The target was a phage antirepressor protein, or possibly one domain of it, with the sequence: METKIALFKGRRIRKALHNKEWWFVIADIVEVLTDSVQVGGYIKDMRRRDPELNKGWGQIATPLSIQTEGGVQQLNCANTERITI

The starting binder was a nanobody (VHH) with the sequence: DVQLQESGGGLVQAGGSLRLSCAASGSTLLVFARGWWRQAPGKEREFVARITNSGETKLADSVKGRFTISIDSAENTLALQMNRLKPEDTAVYYCFARFLRSYWGQGTQVTVSS

The predicted pose of the binder on its target:
């Protein structure tokens, strides 16, 4: 599984090729947008405050194998239908 | 929780200019106003302009050379500068953002008199 890098607002976000399309790590995008060090909590709050987002989460987010400093991890990703960079 | 709010609409004579703005409410920047669509009475909503997070823009052919889309990152607002307005530009203008799902503003009326 190969993790690639894209630029989003001049900052690096991780992506992976899956089913012939690019998928982007949601947490990386949220970090760029919010500069939050508590990205997981931020996403949980987003879903709690937005019932339509929360209801659709399983269709939006797909866990994919992504390289991290601690090795390959399953991270929630979204495709270009859900994220325009 | 996220809401988009347009402002800057109004009545203007043909040949005139207007500047529309769109702001996202709340403390979060996660929903990012990304483009403009418009709807004239009795017509379907149509694309006007969009800007990507990397700064690339696209405009509908009918507004190229007259409209400019931009983002004010300091104010976290999306703007549409509309010059050389024509009566056919009359419509309700909606700002639109997409991050994980789609978000629409309530719309602002632009009326161009001949």
């Amino acid at each position: 599984m190969e993790t690639k890098i894209a630029l989003f607002k001049g900052r690096r976000i991780r992506k992976a090729l899956h089913n012939k399309e690019w998928w982007f790590v949601i947490a990386d995008i949220v970090e760029v947008l919010t500069d939050s060090v508590q990205v997981g909590g931020y996403i949980k709050d987003m879903r709690r405050r937005d019932p339509e987002l929360n209801k659709g989460w399983g269709q939006i987010a797909t866990p994919l194998s992504i390289q991290t400093e601690g090795g390959v991890q399953q991270l929630n990703c979204a495709n270009t239908e859900r994220i325009t960079i | 929780d996220v809401q988009l709010q347009e402002s800057g609409g109004g009545l203007v004579q043909a040949g005139g200019s207007l500047r529309l703005s769109c702001a996202a409410s709340g403390s979060t920047l996660l929903v990012f106003a990304r483009g403009w669509w418009r709807q004239a009475p009795g017509k379907e909503r149509e694309f006007v302009a969009r800007i990507t997070n990397s700064g690339e823009t696209k405009l509908a052919d009918s507004v190229k050379g007259r409209f400019t889309i931009s983002i004010d990152s300091a104010e976290n607002t999306l703007a549409l500068q509309m010059n050389r307005l024509k009566p056919e530009d009359t419509a309700v203008y909606y700002c639109f953002a997409r991050f994980l799902r789609s978000y629409w503003g309530q719309g602002t009326q632009v009326t161009v008199s001949s």

Residues were numbered sequentially along each chain, without an antibody numbering scheme. The site on the target was largely helical. It offered a hydrophobic surface (I26, I29, V30, L33, Y42, M46, L53, W57, I60, I83), several charged side chains (D45, R49, D50, E52), the pair F8 and K9, and the end of the chain, E81 to I85. All structures and changes in binding described here came from computation, and none was measured.

Variant 1 applied L29->A + T52->D to the starting binder, the first reference. L29, in CDR1, had grazed target L33 and Y42, and T52, in CDR2, had grazed target T84. Predicted binding was essentially unchanged, and the reference was kept. A29 retained a faint contact with target Y42, D52 had no steady partner, and binder R34 came near the like charge of target K9. Both original side chains probably contributed little in this pose.

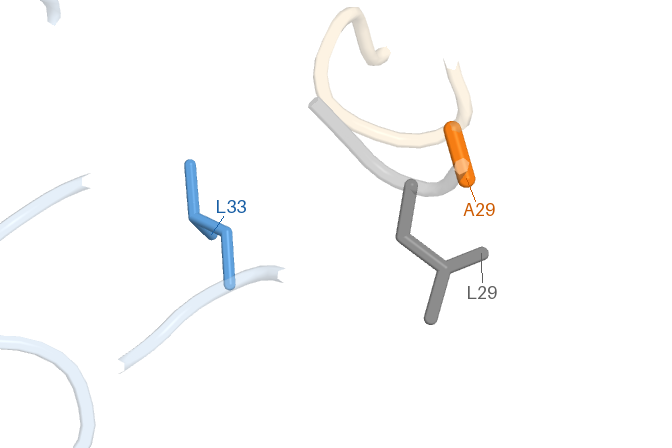
The L29->A swap beside target L33, with the old side chain in gray, the new one in orange and the target residue in blue. Here and below, any dashes link polar atoms that lie close in one sampled model; some don't hold up in repeat predictions, and the text doesn't count them.

Variant 2 was T52->W + R101->H. Whereas T52 had only brushed target T84, R101 in CDR3 had lain against target L53 and formed salt bridges with D50 and E52. The pair was computed to be unfavorable and was dropped. The binder could not be placed reliably. Histidine, shorter and mostly neutral, would be a poor substitute beside two carboxylates, although the bulky tryptophan may also have been responsible.

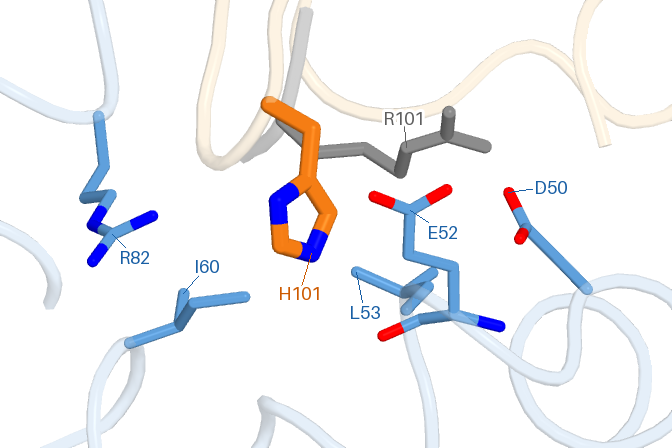
R101->H, with the variant overlaid on the reference pose, among target D50, E52, L53, I60 and R82.

Variant 3 carried T28->Y + T52->Q. T28, in CDR1, had hydrogen-bonded to target Y42, and T52 had its faint contact with target T84. These swaps were predicted to strengthen binding, and the variant became the reference. Y28 rested against target L33 and M46, while Q52 found no steady partner. Binder V31 and F32 reached target L33 and F8, respectively, as binder F99 left target V30 and binder L100 left target W57. A ring covering hydrophobic surface was a plausible source of the gain, but the swaps were not separated.

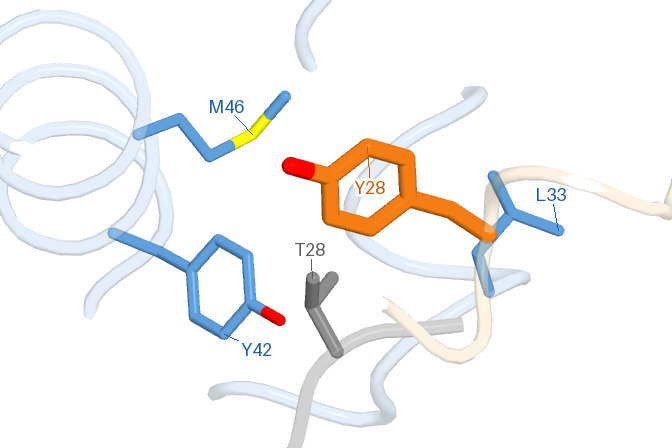
T28->Y, with the previous binder overlaid on the new pose, near target L33, Y42 and M46.

Variant 4 made the single CDR3 swap L100->Q. The leucine had sat among target I26, L53, I60 and I83, with its backbone hydrogen-bonded to target R82. The swap was computed to be strongly unfavorable and was rejected. No dependable pose emerged. An amide in this hydrophobic pocket would probably give up its water without finding replacement hydrogen bonds.

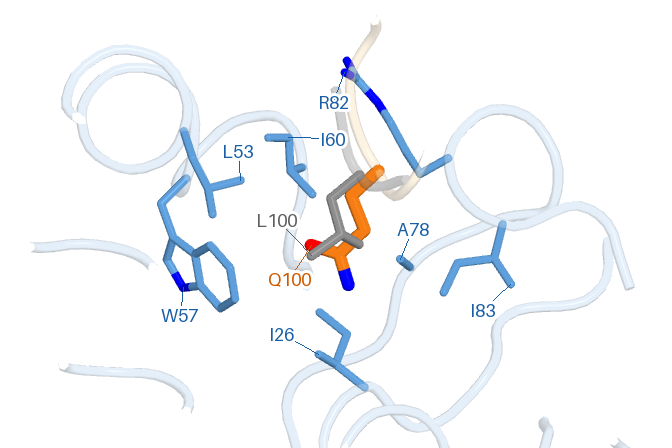
L100->Q, overlaid on the reference pose, with target I26, L53, W57, I60, A78, R82 and I83.

Variant 5 combined Y28->L + N53->R. Y28 had contacted target L33 and M46, and N53, in CDR2, had skimmed target F8 and K9. Binding was predicted to weaken, so the reference stood. L28 kept the tyrosine's partners, and R53 lay along target I85 and hydrogen-bonded to its backbone, but binder F99 lost target L33. These contacts did not clearly explain the decline.

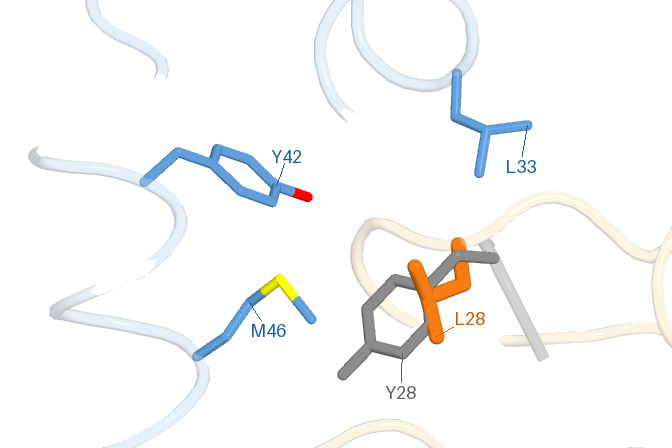
Y28->L beside target L33, Y42 and M46.

In variant 6, L100->W replaced the leucine lodged among target I26, L53, I60 and I83. This was predicted to weaken binding greatly and was discarded. The complex could not be modelled with confidence. Since tryptophan is also hydrophobic, the pocket seemed to restrict size or shape as well as polarity.

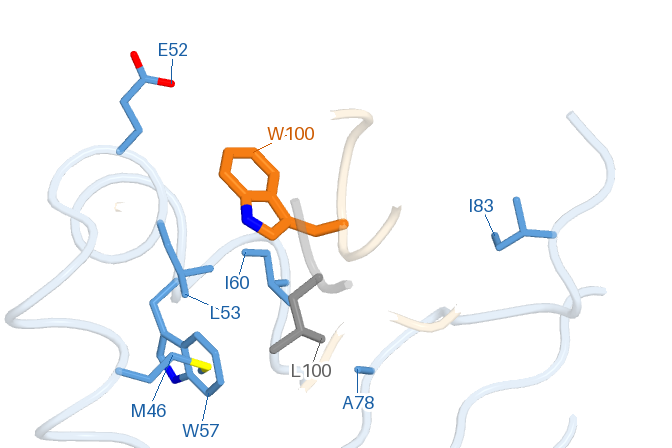
L100->W with target M46, E52, L53, W57, I60, A78 and I83.

Variant 7 was N53->W + R98->Y. N53 had lightly contacted target F8 and K9, and R98, in CDR3, had hydrogen-bonded to the backbone of target E81. The combination was computed to be unfavorable and was not retained. W53 settled against target F8 and K9, Y98 against target R82, and binder R101 against target D50. The added contact may not have repaid the loss of the arginine's hydrogen bond, though either swap could have been at fault.

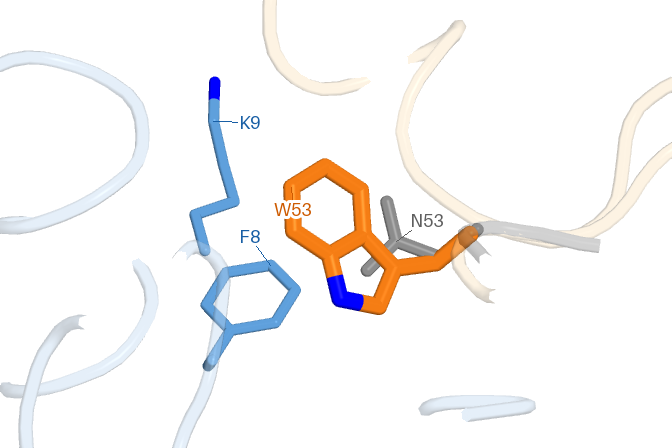
N53->W next to target F8 and K9.

Variant 8 introduced R50->G in CDR2, where the arginine had made no steady contact with the target. Computed to be favorable, it became the reference. G50 only grazed target I85, but the pose shifted. Binder A33 met target I85, binder Q52 hydrogen-bonded to that residue's backbone, and binder N53 reached target L33. Binder F32, F99 and L100 gave up target F8, L33 and I83, respectively. Removing a long, charged side chain probably let the end of the target chain settle closer to CDR1 and CDR2.

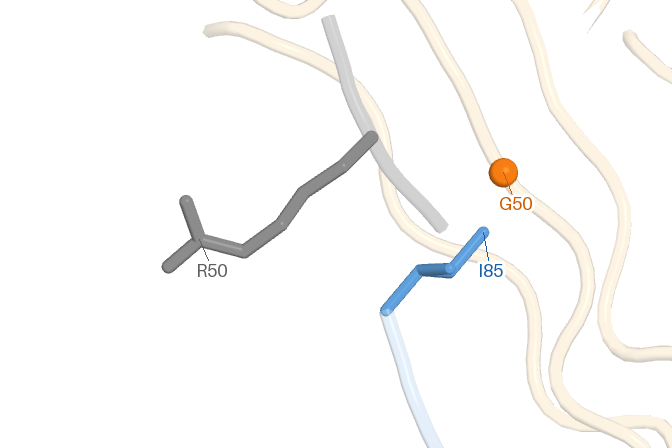
R50->G beside target I85.

Variant 9 tested R101->K. The arginine had formed a salt bridge with target D50 and leaned on target E52 and L53. The swap was computed to be roughly neutral, leaving the reference in place. K101 formed salt bridges with both acidic residues and still touched target L53, while binder N53 lost target F8. Either long, positive side chain appeared to suit this patch.

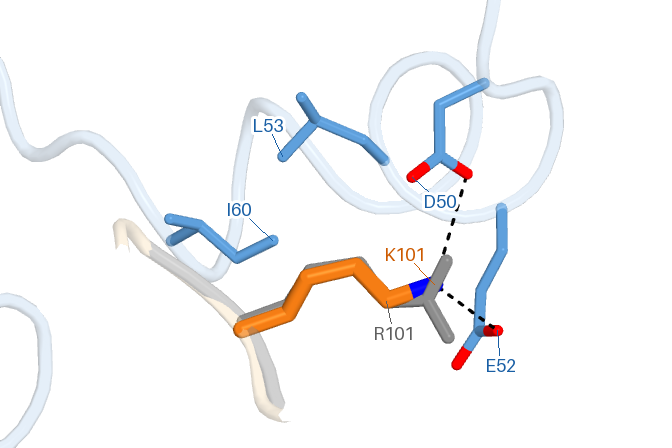
R101->K among target D50, E52, L53 and I60.

Variant 10 changed CDR1 with G26->T + Y28->D. G26 had no steady partner, whereas Y28 by now lay across target Y42, D45, M46 and R49, with a hydrogen bond to D45. The swaps were predicted to weaken binding and were set aside. T26 made no lasting contact, and D28 held only a salt bridge to target R49. The pose moved, and the losses included the hydrogen bond from binder Q52 to target I85. An ion pair was probably a poor exchange for the ring's broad coverage, though losing glycine's flexibility may also have mattered.

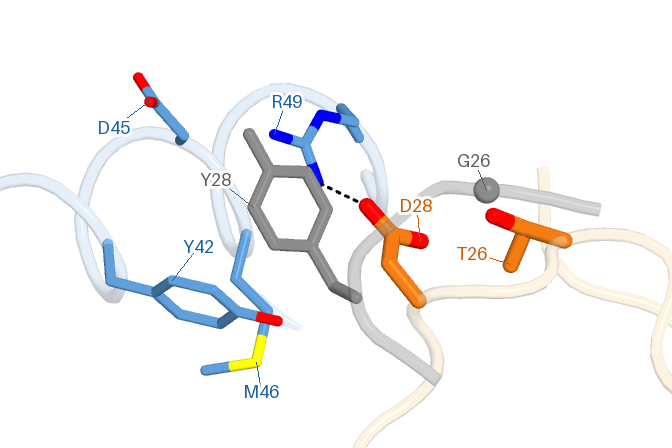
G26->T + Y28->D with target Y42, D45, M46 and R49.

Variant 11 made the CDR2 swap S54->Y, at a serine that had brushed target F8 and K9. It was computed to be unfavorable, and the serine stayed. Y54 lay against target K9, and binder L30 gained target T34, Y42 and M46. However, binder V31 and N53 lost target L33, and binder F96 lost target I85. Accommodating the ring seemed to disturb more useful contacts elsewhere.

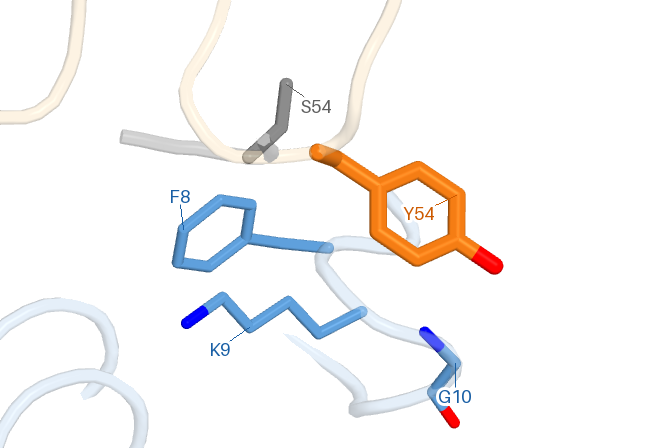
S54->Y near target F8, K9 and G10.

Variant 12 was N53->L + R98->L. N53 had touched target F8 and L33 and hydrogen-bonded to the backbone of target I83. R98 had lain on target R82 and bonded to the backbone of target T84. A large loss of binding was predicted, and the pair was rejected. Binder L53 still touched target F8, and L98 target R82, but both hydrogen bonds were gone. Leucine side chains cannot bond to backbone groups, which was a likely reason for the loss.

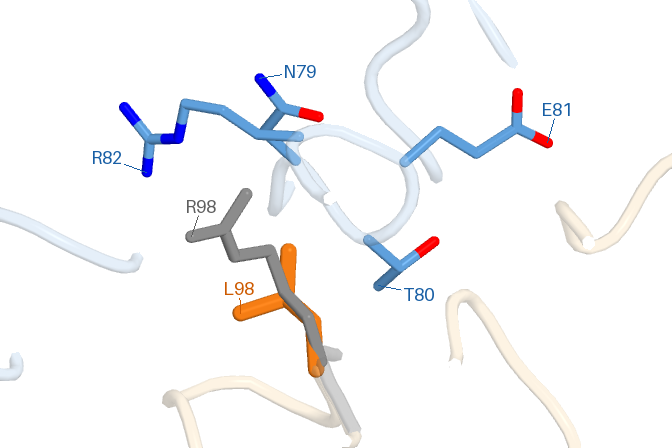
R98->L, with the previous binder overlaid on the new pose, near target N79, T80, E81 and R82.

Variant 13 paired Y28->T + R98->D. Y28 had covered target Y42, D45, M46 and R49, and R98 had engaged target R82 and T84. The result was computed to be highly unfavorable, and the reference was unchanged. No trustworthy pose was obtained. Threonine would cover less surface, and aspartate cannot donate hydrogen bonds as arginine does, so both may have contributed.

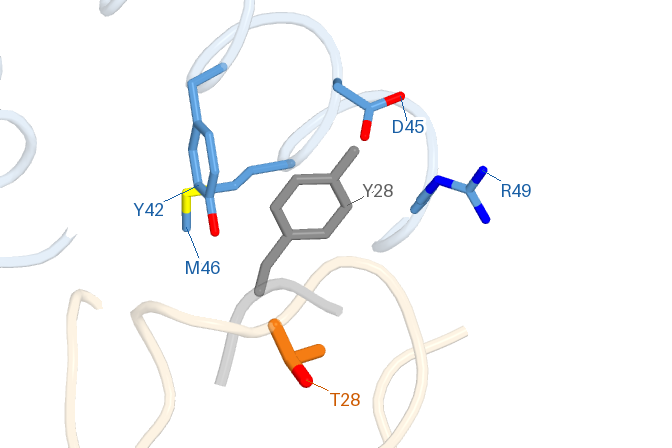
Y28->T beside target Y42, D45, M46 and R49.

Variant 14 carried L100->Y. In this reference the leucine was surrounded by target I26, L53, W57 and I60. Tyrosine was predicted to weaken binding sharply and was not adopted. The binder's placement was uncertain. Like tryptophan, the ring was probably a poor fit for the pocket, and like glutamine, it brought a polar group.

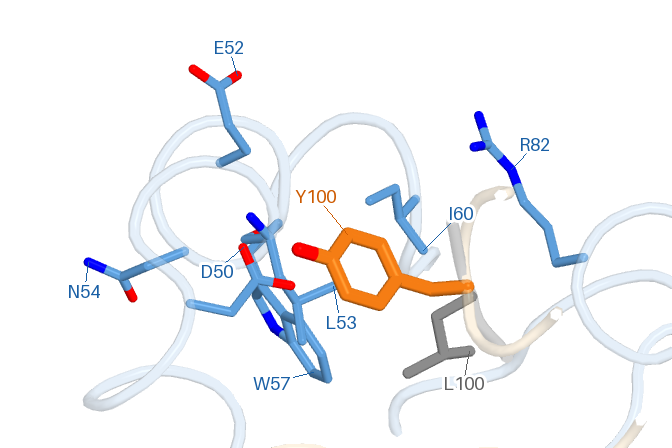
L100->Y, overlaid on the reference pose, with target D50, E52, L53, N54, W57, I60 and R82.

In variant 15, Q52->N shortened a side chain that had contacted target T84 and I85 and hydrogen-bonded to the latter's backbone. The swap was computed to be unfavorable, so glutamine remained. N52 still touched target I85 but made no hydrogen bond. Binder L30 gained target V30, L33 and T34, while binder V31 lost target L33 and binder F96 lost target I85. Because both residues end in an amide, reach was the likely difference.

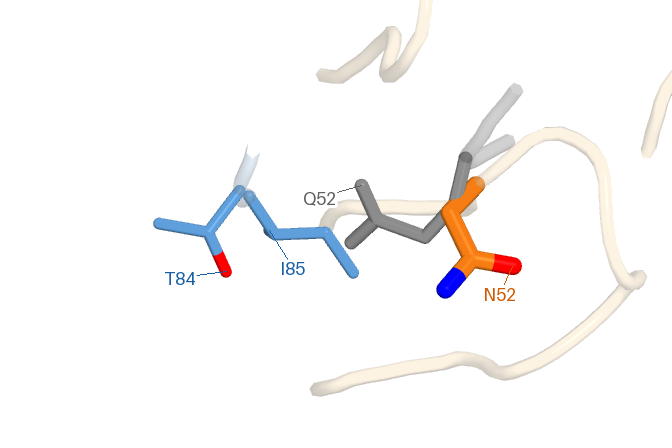
Q52->N next to target T84 and I85.

Variant 16 combined L29->S + K58->L. L29 had skimmed target Y42, and K58, in CDR2, had skimmed target I85. The pair was predicted to strengthen binding and became the reference. Neither new side chain made steady contact with the target, and binder N53 lost target F8, so the contacts left the gain unexplained.

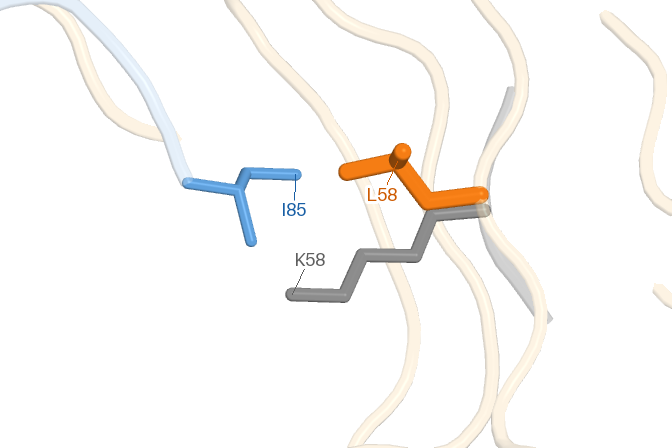
K58->L near target I85.

Variant 16 was the best design overall. It carried T28->Y + L29->S + R50->G + T52->Q + K58->L, had a confidently modelled interface, and was predicted to bind far better than the starting nanobody. Its sequence was: DVQLQESGGGLVQAGGSLRLSCAASGSYSLVFARGWWRQAPGKEREFVAGIQNSGETLLADSVKGRFTISIDSAENTLALQMNRLKPEDTAVYYCFARFLRSYWGQGTQVTVSS

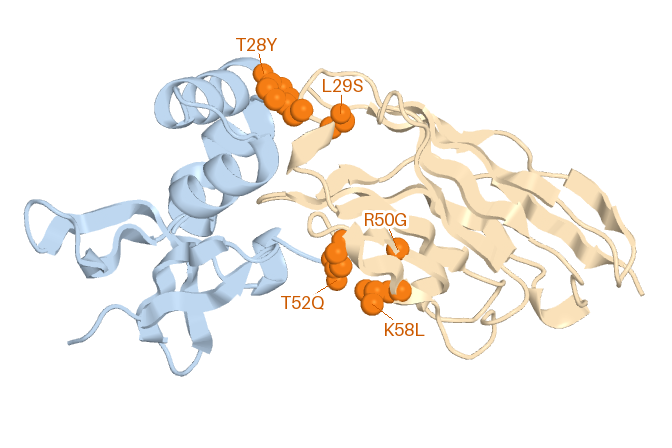
The whole final complex, with the target in pale blue, the binder in pale orange and the side chains that differ from the start as orange spheres.

Taken together, the predictions favored a binder anchored through CDR3. Binder F99, which was never varied, covered target I29, V30, M46 and I83. Position 100 favored leucine, compact and aliphatic, in the pocket formed by target I26, L53, W57 and I60. Position 101 accepted arginine or lysine beside target D50 and E52. In CDR1, the predictions favored a broad tyrosine at 28 over target Y42, M46 and R49, although that position only ever changed alongside another.

Along the end of the target chain, they favored side chains able to hydrogen-bond to its backbone: glutamine at binder position 52 and, on the evidence of paired swaps, asparagine at 53 and arginine at 98. Glycine was preferred to arginine at 50, apparently because it left room. The changes to avoid, by these predictions, were polar or aromatic replacements at 100, a bulky ring at 54, a shorter amide at 52, and trading the hydrogen bonds at 53 and 98 for hydrophobic contact.